# Editing a minibinder against a bacterial sulfur carrier

The starting design is a 69-residue minibinder, modelled with its strands lying against the bacterial molybdopterin synthase sulfur carrier subunit.

Target: MSIPDVQDRGVRGPSSLHHREGTPCMNIVVRYYQKLREITGRSHEEHVMDTPGATVQDLVCRLVARYPELVHYKNSLLYARNDEYCEPTAQLADGDVVDLMPPFSGG

Starting design: EEEEEEEEADEKDYLRIKLILMKKLGIKNPNDFHIAFMERLEKGYWKVLVRYIKNGKEPFELMRIRIKQ

A model of the two together, with the target as the first chain:
């Protein structure tokens, strides 16, 4: 009965793009500054967060998992959300832009 | 050598930006003002995160500032 070609597509509706309703997905843009650009290889990156109530700290934990060298900055980074300073406990919303800023004189 | 000159210019830029912002914010004591982060966006244009004492609080404020040479 099962046809392998349709197992990834349980719903027939190519003309109707499926909403991911019921999943609180958030698209977050992360901007990397200074040494963080060298670590990640980019100046910015889009991330999808699908955890309800996800915070900036949760985002950073995922970034450290992807870019292990960020672990050295995890406790010293300063953050902005939508061009306004924020603490790592700030909750994220869809479309947020988060700046990761290494402290200037952390030396 | 050019990178060393860039690094020394960053130190001069730090001091210059600190003085300009203290004057703009009306802060006379340098111990009441600190630059926590700064990055050049383009020549003479900076993104700066500052922390300063005002009304018994010490808020962070993100600023963009243009400086002429």
């Amino acid at each position: 009965m099962s046809i392998p070609d349709v197992q990834d597509r349980g719903v027939r509706g190519p003309s109707s793009l499926h909403h991911r309703e019921g999943t609180p997905c958030m698209n977050i843009v992360v901007r990397y500054y200074q040494k963080l650009r060298e670590i990640t290889g980019r100046s910015h990156e889009e991330h999808v967060m699908d955890t309800p109530g996800a915070t900036v700290q949760d985002l950073v934990c995922r970034l450290v998992a992807r870019y292990p060298e960020l672990v050295h900055y995890k406790n010293s980074l300063l953050y902005a959300r939508n061009d306004e300073y924020c603490e790592p406990t700030a909750q994220l919303a869809d479309g947020d832009v988060v700046d990761l800023m290494p402290p200037f004189s952390g030396g | 050598e050019e990178e060393e000159e860039e690094e020394e210019a960053d130190e001069k830029d730090y001091l210059r930006i600190k003085l300009i912002l203290m004057k703009k914010l009306g802060i006379k004591n340098p111990n009441d003002f600190h630059i926590a982060f700064m990055e050049r966006l383009e020549k003479g244009y900076w993104k700066v995160l500052v922390r300063y004492i005002k009304n018994g609080k010490e808020p962070f404020e993100l600023m963009r500032i243009r400086i002429k040479q």

All structures and outcomes here are computed predictions, not experimental results.

On the binder's first strand, F37 rests against target Y33, Q34, M101 and P102, while A36 and M38 form backbone hydrogen bonds to target F104 and Q34. Binder L49 and F60 meet target Y85, and binder K47 and R64 pair with target D83. Each round edits the template, the best design so far.

## Round 1

Q: Does R to K at position 40 make a weaker or stronger partner?

A: Apparently neither, by prediction. Both side chains are positive, and neither steadily touches the target from this first-strand position. The template stays.

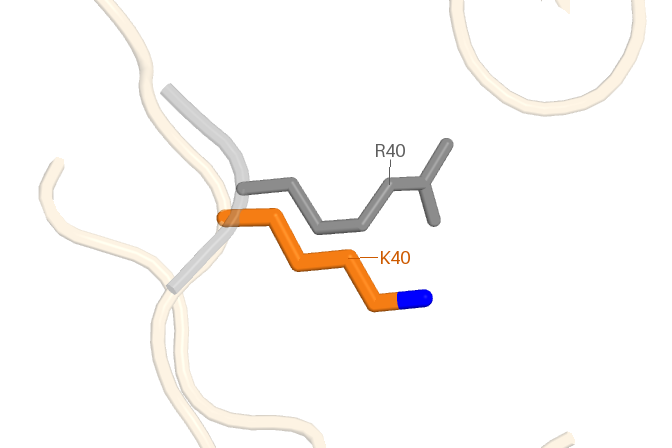
R to K at position 40, with old side chains gray, new ones orange and target residues blue, though none is near enough to draw here. Dashes in these pictures mark polar contacts in a single prediction; only those that persist from model to model count as bonds in the text.

## Round 2

Q: Would you expect M to L at position 38 to loosen the binder's hold?

A: No, the predicted hold is about unchanged, and the template stays. Leucine keeps the backbone hydrogen bond to target Q34 but loses methionine's contact with target F104. Binder R64 also loses its salt bridge to target D83, so both lost contacts seem dispensable.

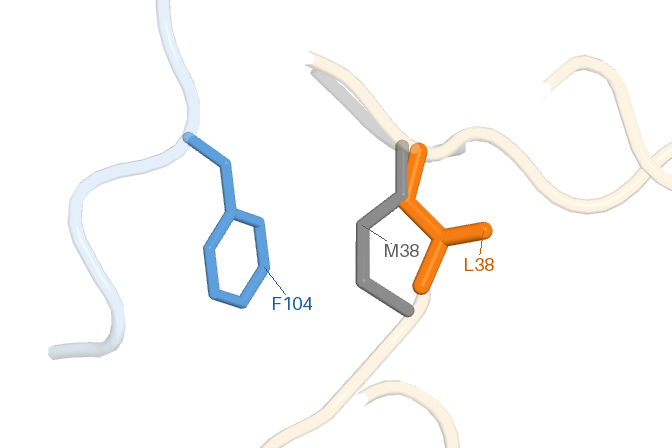
M to L at position 38, with target F104.

## Round 3

Q: How does E to N at position 39 stack up against the template?

A: Ahead in predicted binding, so it becomes the template. Glutamate lay against target Y33, hydrogen-bonded to the Q34 backbone and paired with target R37. Asparagine gives up that salt bridge but still touches Y33 and hydrogen-bonds to Q34. A shorter, neutral amide may fit this spot better.

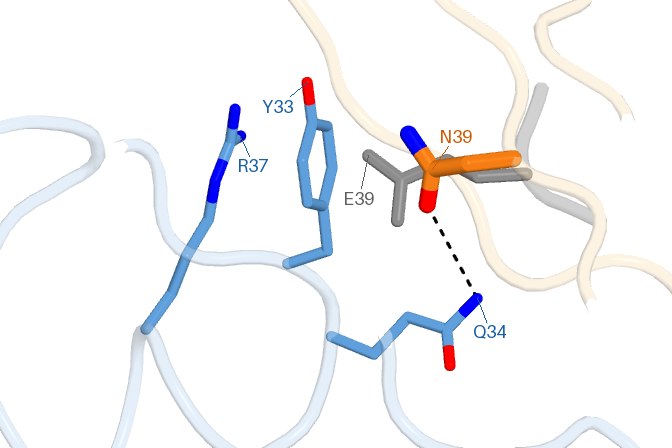
E to N at position 39, with target Y33, Q34 and R37.

## Round 4

Q: Quick check on L to F at position 49: gain, loss or wash?

A: A large predicted loss. Leucine, on the second strand, nestles against target L78 and Y85, whereas the variant cannot be placed reliably. The rigid ring is probably too bulky.

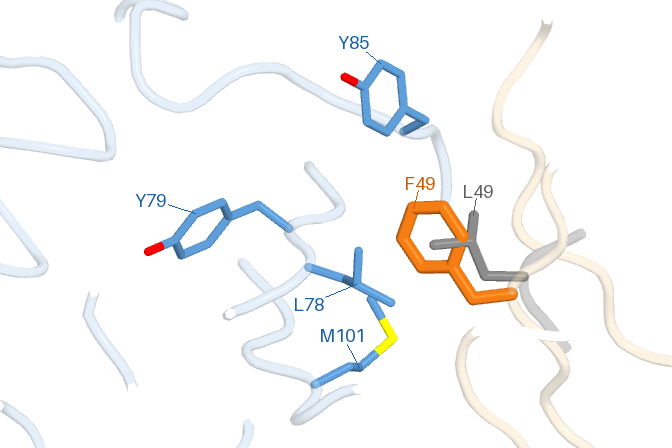
L to F at position 49, with target L78, Y79, Y85 and M101.

## Round 5

Q: Does F to M at position 37 strengthen binding?

A: No, predicted binding gets far weaker. Phenylalanine sits against target Y33, M101 and P102, and methionine yields no dependable binding mode. A flexible hydrophobic chain apparently cannot replace the flat ring.

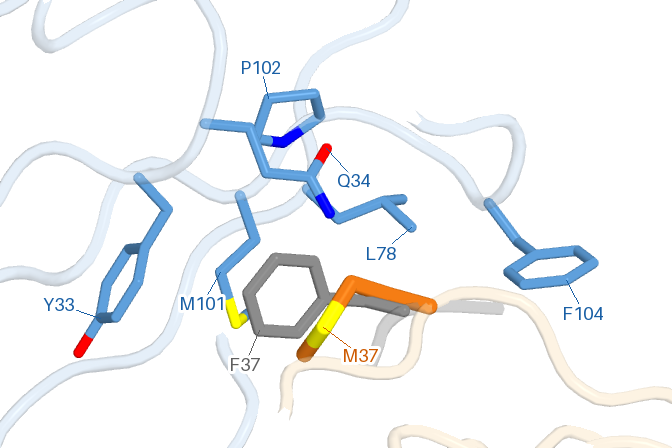
F to M at position 37, with target Y33, M101 and P102 among its neighbors.

## Round 6

Q: Does A to V at position 36 make a weaker or stronger partner?

A: Neither, the prediction suggests, so the edit is dropped. The backbone hydrogen bond to target F104 persists and valine reaches target L78, but binder N39 loses its bond to target Q34. These changes may cancel.

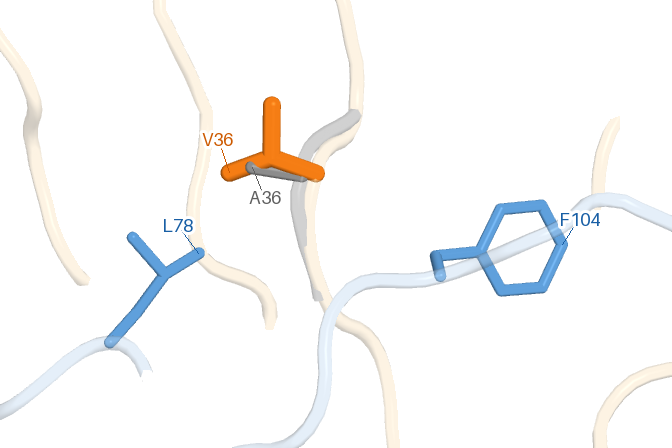
A to V at position 36, with target L78 and F104.

## Round 7

Q: Would you expect F to I at position 37 to loosen the hold?

A: Yes, the modelled hold loosens greatly, and no convincing arrangement emerges. Branched isoleucine probably cannot cover target Y33, M101 and P102 as the ring does.

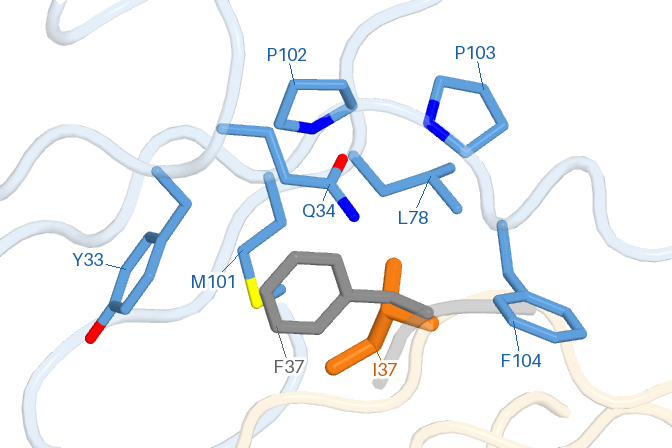
F to I at position 37, with target residues including Y33, M101 and P102.

## Round 8

Q: How does E to P at position 6 compare with the template?

A: Ahead in predicted binding, and it is carried forward. Neither residue steadily touches the target, but binder E8 now meets target Q34, while binder R64 loses its salt bridge to target D83. Proline restricts the backbone and may help position this loop.

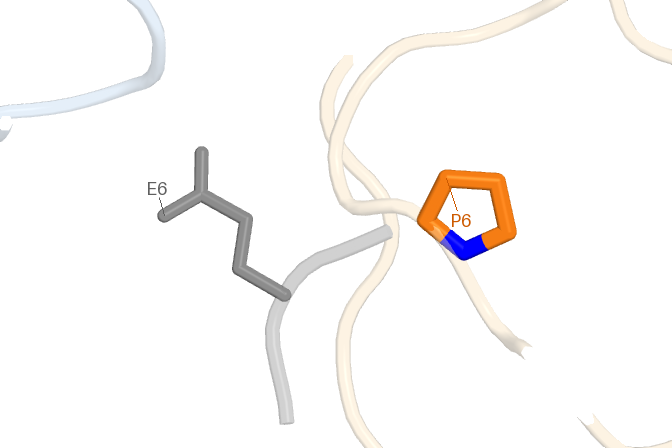
E to P at position 6, with the old binder laid onto the new pose and no target residue near enough to draw.

## Round 9

Q: I to L at position 35 with L to H at position 62: gain, loss or wash?

A: A heavy predicted loss, leaving the binder's placement uncertain. In the template, I35 only grazes target F104, and third-strand L62 lies against target D83. Either edit, or both, could be responsible.

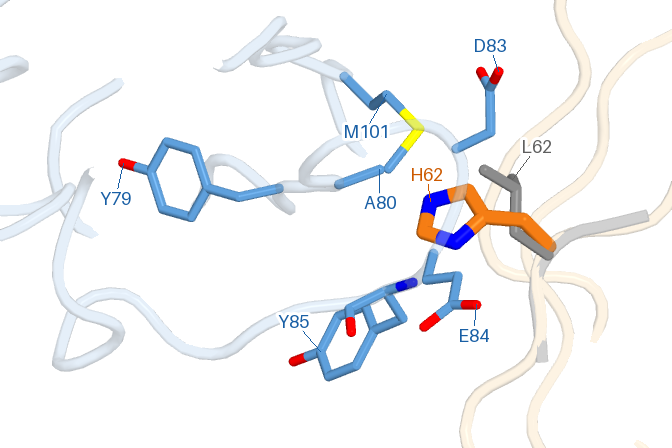
L to H at position 62, laid onto the earlier pose, with target residues including D83 and Y85.

## Round 10

Q: Does K to N at position 47 strengthen binding?

A: No, computed binding is far weaker. Second-strand lysine forms salt bridges with target D83 and D99 and a hydrogen bond to Y33, despite the like charge of target R31 nearby. Asparagine merely brushes Y33, the binder shifts, and its N39 loses the bond to target Q34. This acidic patch appears to need lysine's reach and charge.

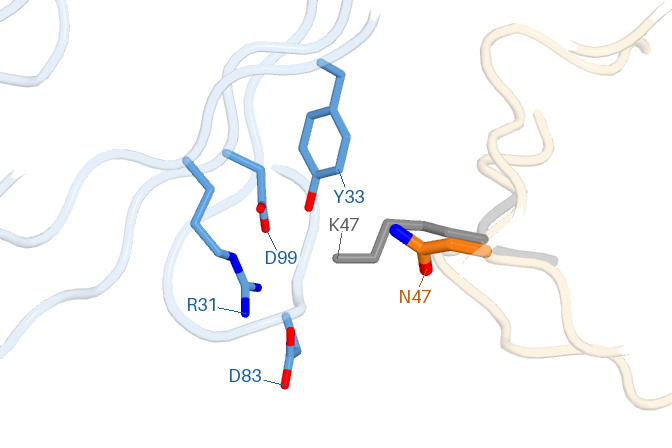
K to N at position 47, with target R31, Y33, D83 and D99.

## Round 11

Q: Do E to R at position 7 and I to P at position 35 make a weaker or stronger partner?

A: Far weaker, by prediction, with no reliable placement. The template's loop residue E7 hydrogen-bonds to the backbone of target Q34 and pairs with target R37, which arginine could repel. Proline could also distort the first strand, so the cause is unresolved.

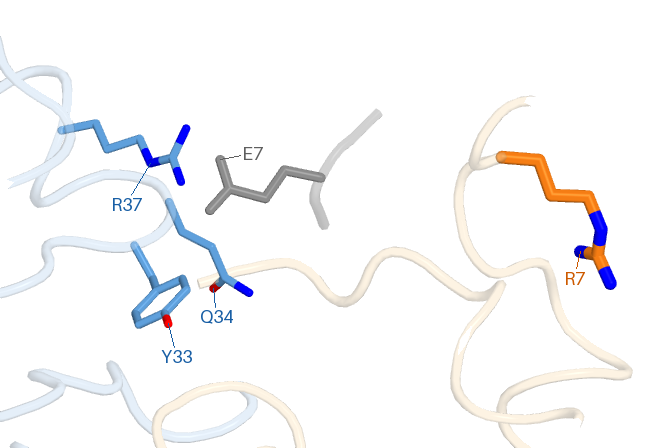
E to R at position 7, laid onto the earlier pose, with target Y33, Q34 and R37.

## Round 12

Q: Would you expect F to P at position 37 to loosen the hold?

A: Yes, the predicted hold loosens sharply, and the complex becomes uncertain. Proline removes both the aromatic surface facing target Y33, M101 and P102 and a backbone hydrogen-bond donor.

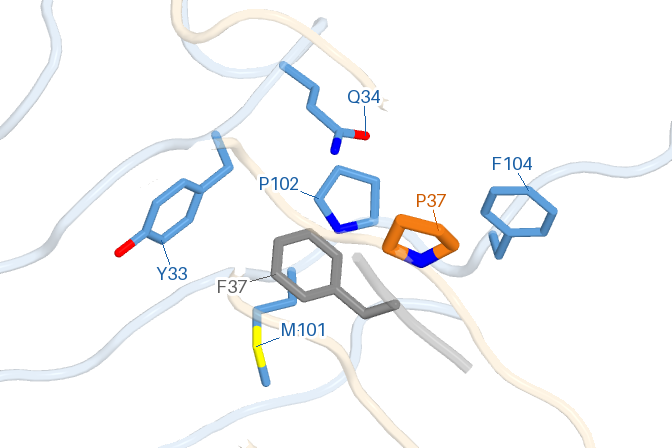
F to P at position 37, laid onto the earlier pose, with target residues including Y33, M101 and P102.

## Round 13

Q: How does F to L at position 37, with N to V at position 39, stack up?

A: Far behind the template in predicted binding, without a trustworthy pose. The ring is gone, as is the amide suited to bonding with target Q34. Earlier rounds cast suspicion on position 37, but neither edit is isolated.

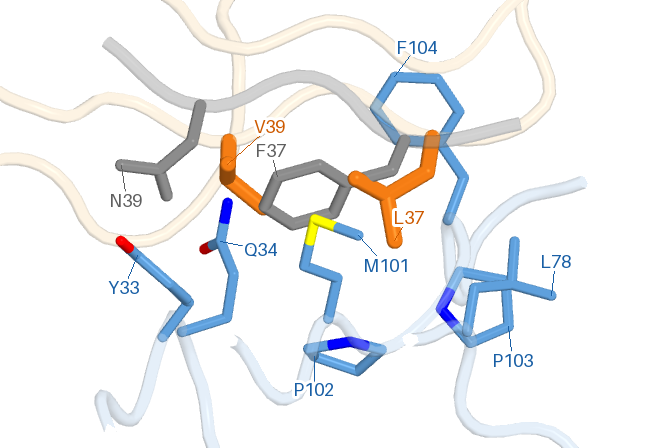
F to L at position 37 and N to V at position 39, with target residues including Y33, Q34 and M101.

## Round 14

Q: Quick check on F to R at position 37: gain, loss or wash?

A: A large predicted loss, with no credible placement. Arginine brings charge to the largely nonpolar patch of target Y33, M101 and P102, probably a poor exchange for the ring.

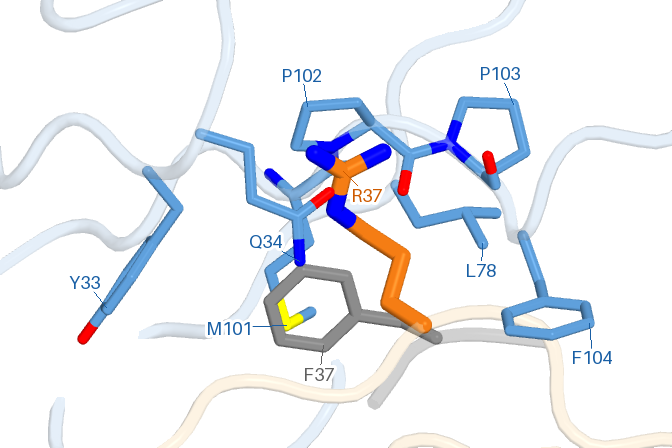
F to R at position 37, laid onto the earlier pose, with target residues including Y33, M101 and P102.

## Round 15

Q: Do A to L at position 36 and F to Y at position 60 strengthen binding?

A: Yes, predicted binding strengthens, and both enter the template. L36 keeps the backbone bond to target F104, third-strand Y60 still rests on target Y85, and binder R64 regains its salt bridge to target D83. These contacts do not clearly explain the gain, and neither edit can be credited alone.

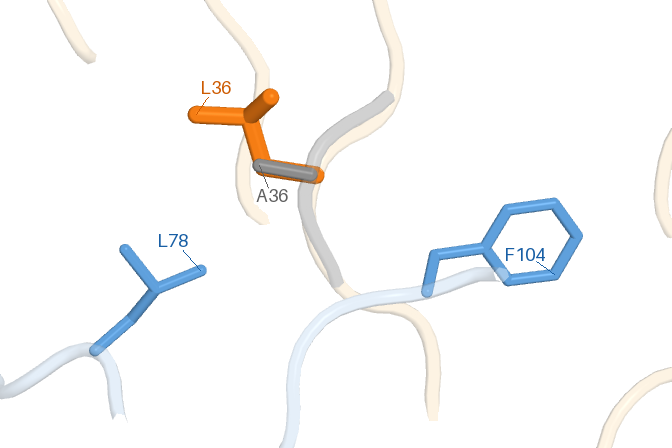
A to L at position 36, with target L78 and F104.

## Round 16

Q: Do E to L at position 5 and E to G at position 7 make a weaker or stronger partner?

A: Weaker, according to the prediction. Position 5 has no steady contact either way. Glycine forfeits E7's interactions with target Q34 and R37, and binder E8 leaves Q34. Loss of this loop's grip is a plausible cause, though the edits come together.

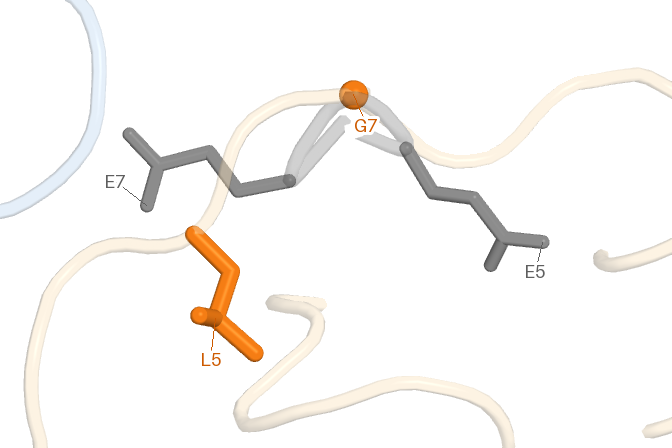
E to L at position 5 and E to G at position 7, with the old binder laid onto the new pose and no target residue near enough to draw.

## Round 17

Q: Would you expect K to P at position 43 to loosen the hold?

A: No, the predicted hold is much the same, and the template stays. Neither residue in this loop makes lasting contact with the target.

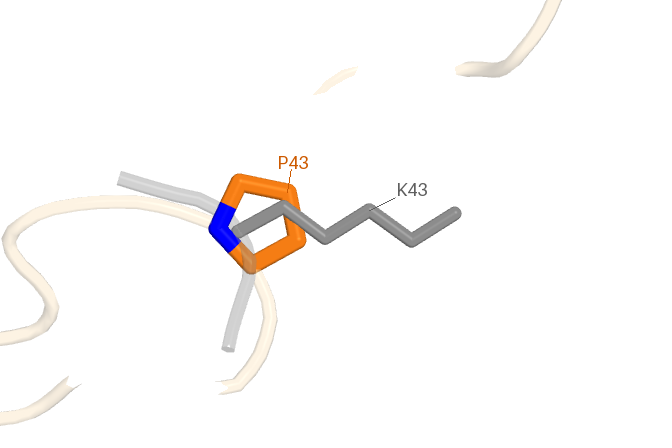
K to P at position 43, with no target residue near enough to draw.

## Round 18

Q: How does F to V at position 37 stack up against the template?

A: Far behind in predicted binding. Valine touches target L78 and M101, and binder L62 also reaches M101, but the ring's contacts with target Y33 and P102 disappear. The smaller side chain seems unable to span the patch.

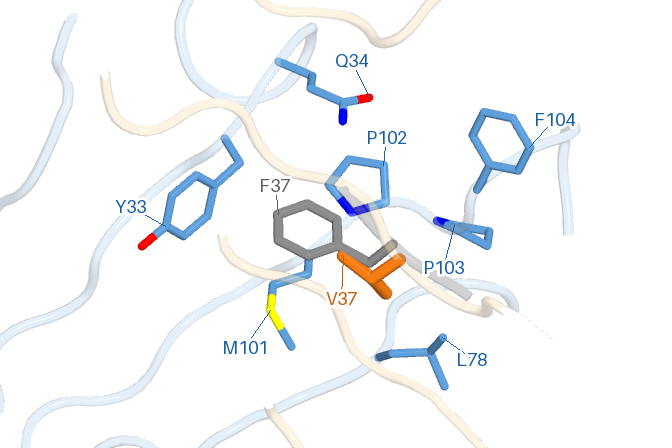
F to V at position 37, with target residues including Y33, L78, M101 and P102.

## What this target wants

The best design comes from round 15 and carries E to P at position 6, A to L at position 36, E to N at position 39 and F to Y at position 60. Its predicted binding is far better than the starting design's, and its interface is modelled with confidence.

Final design: EEEEEPEEADEKDYLRIKLILMKKLGIKNPNDFHILFMNRLEKGYWKVLVRYIKNGKEPYELMRIRIKQ

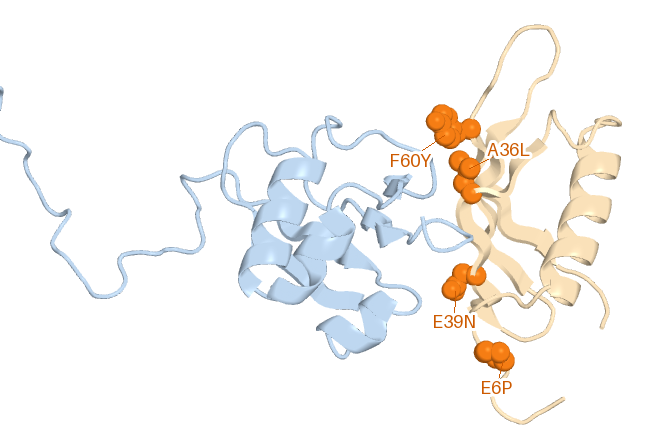
The final complex, with the target pale blue, the binder pale orange and side chains that differ from the start as orange spheres.

The predictions favor phenylalanine at binder position 37, against target Y33, M101 and P102. They also favor long, positive K47 beside target D83 and D99, L49 against target L78 and Y85, and neutral N39 over glutamate near target Q34. Supporting features are the first strand's backbone bonds to target F104 and Q34, the L36 and Y60 pair, P6 in the loop and, less certainly, acidic E7 facing target R37.

Binder positions 38, 40 and 43 tolerate the edits tried. The predictions argue against nonaromatic replacements at 37, a short neutral side chain at 47 and a bulky ring at 49.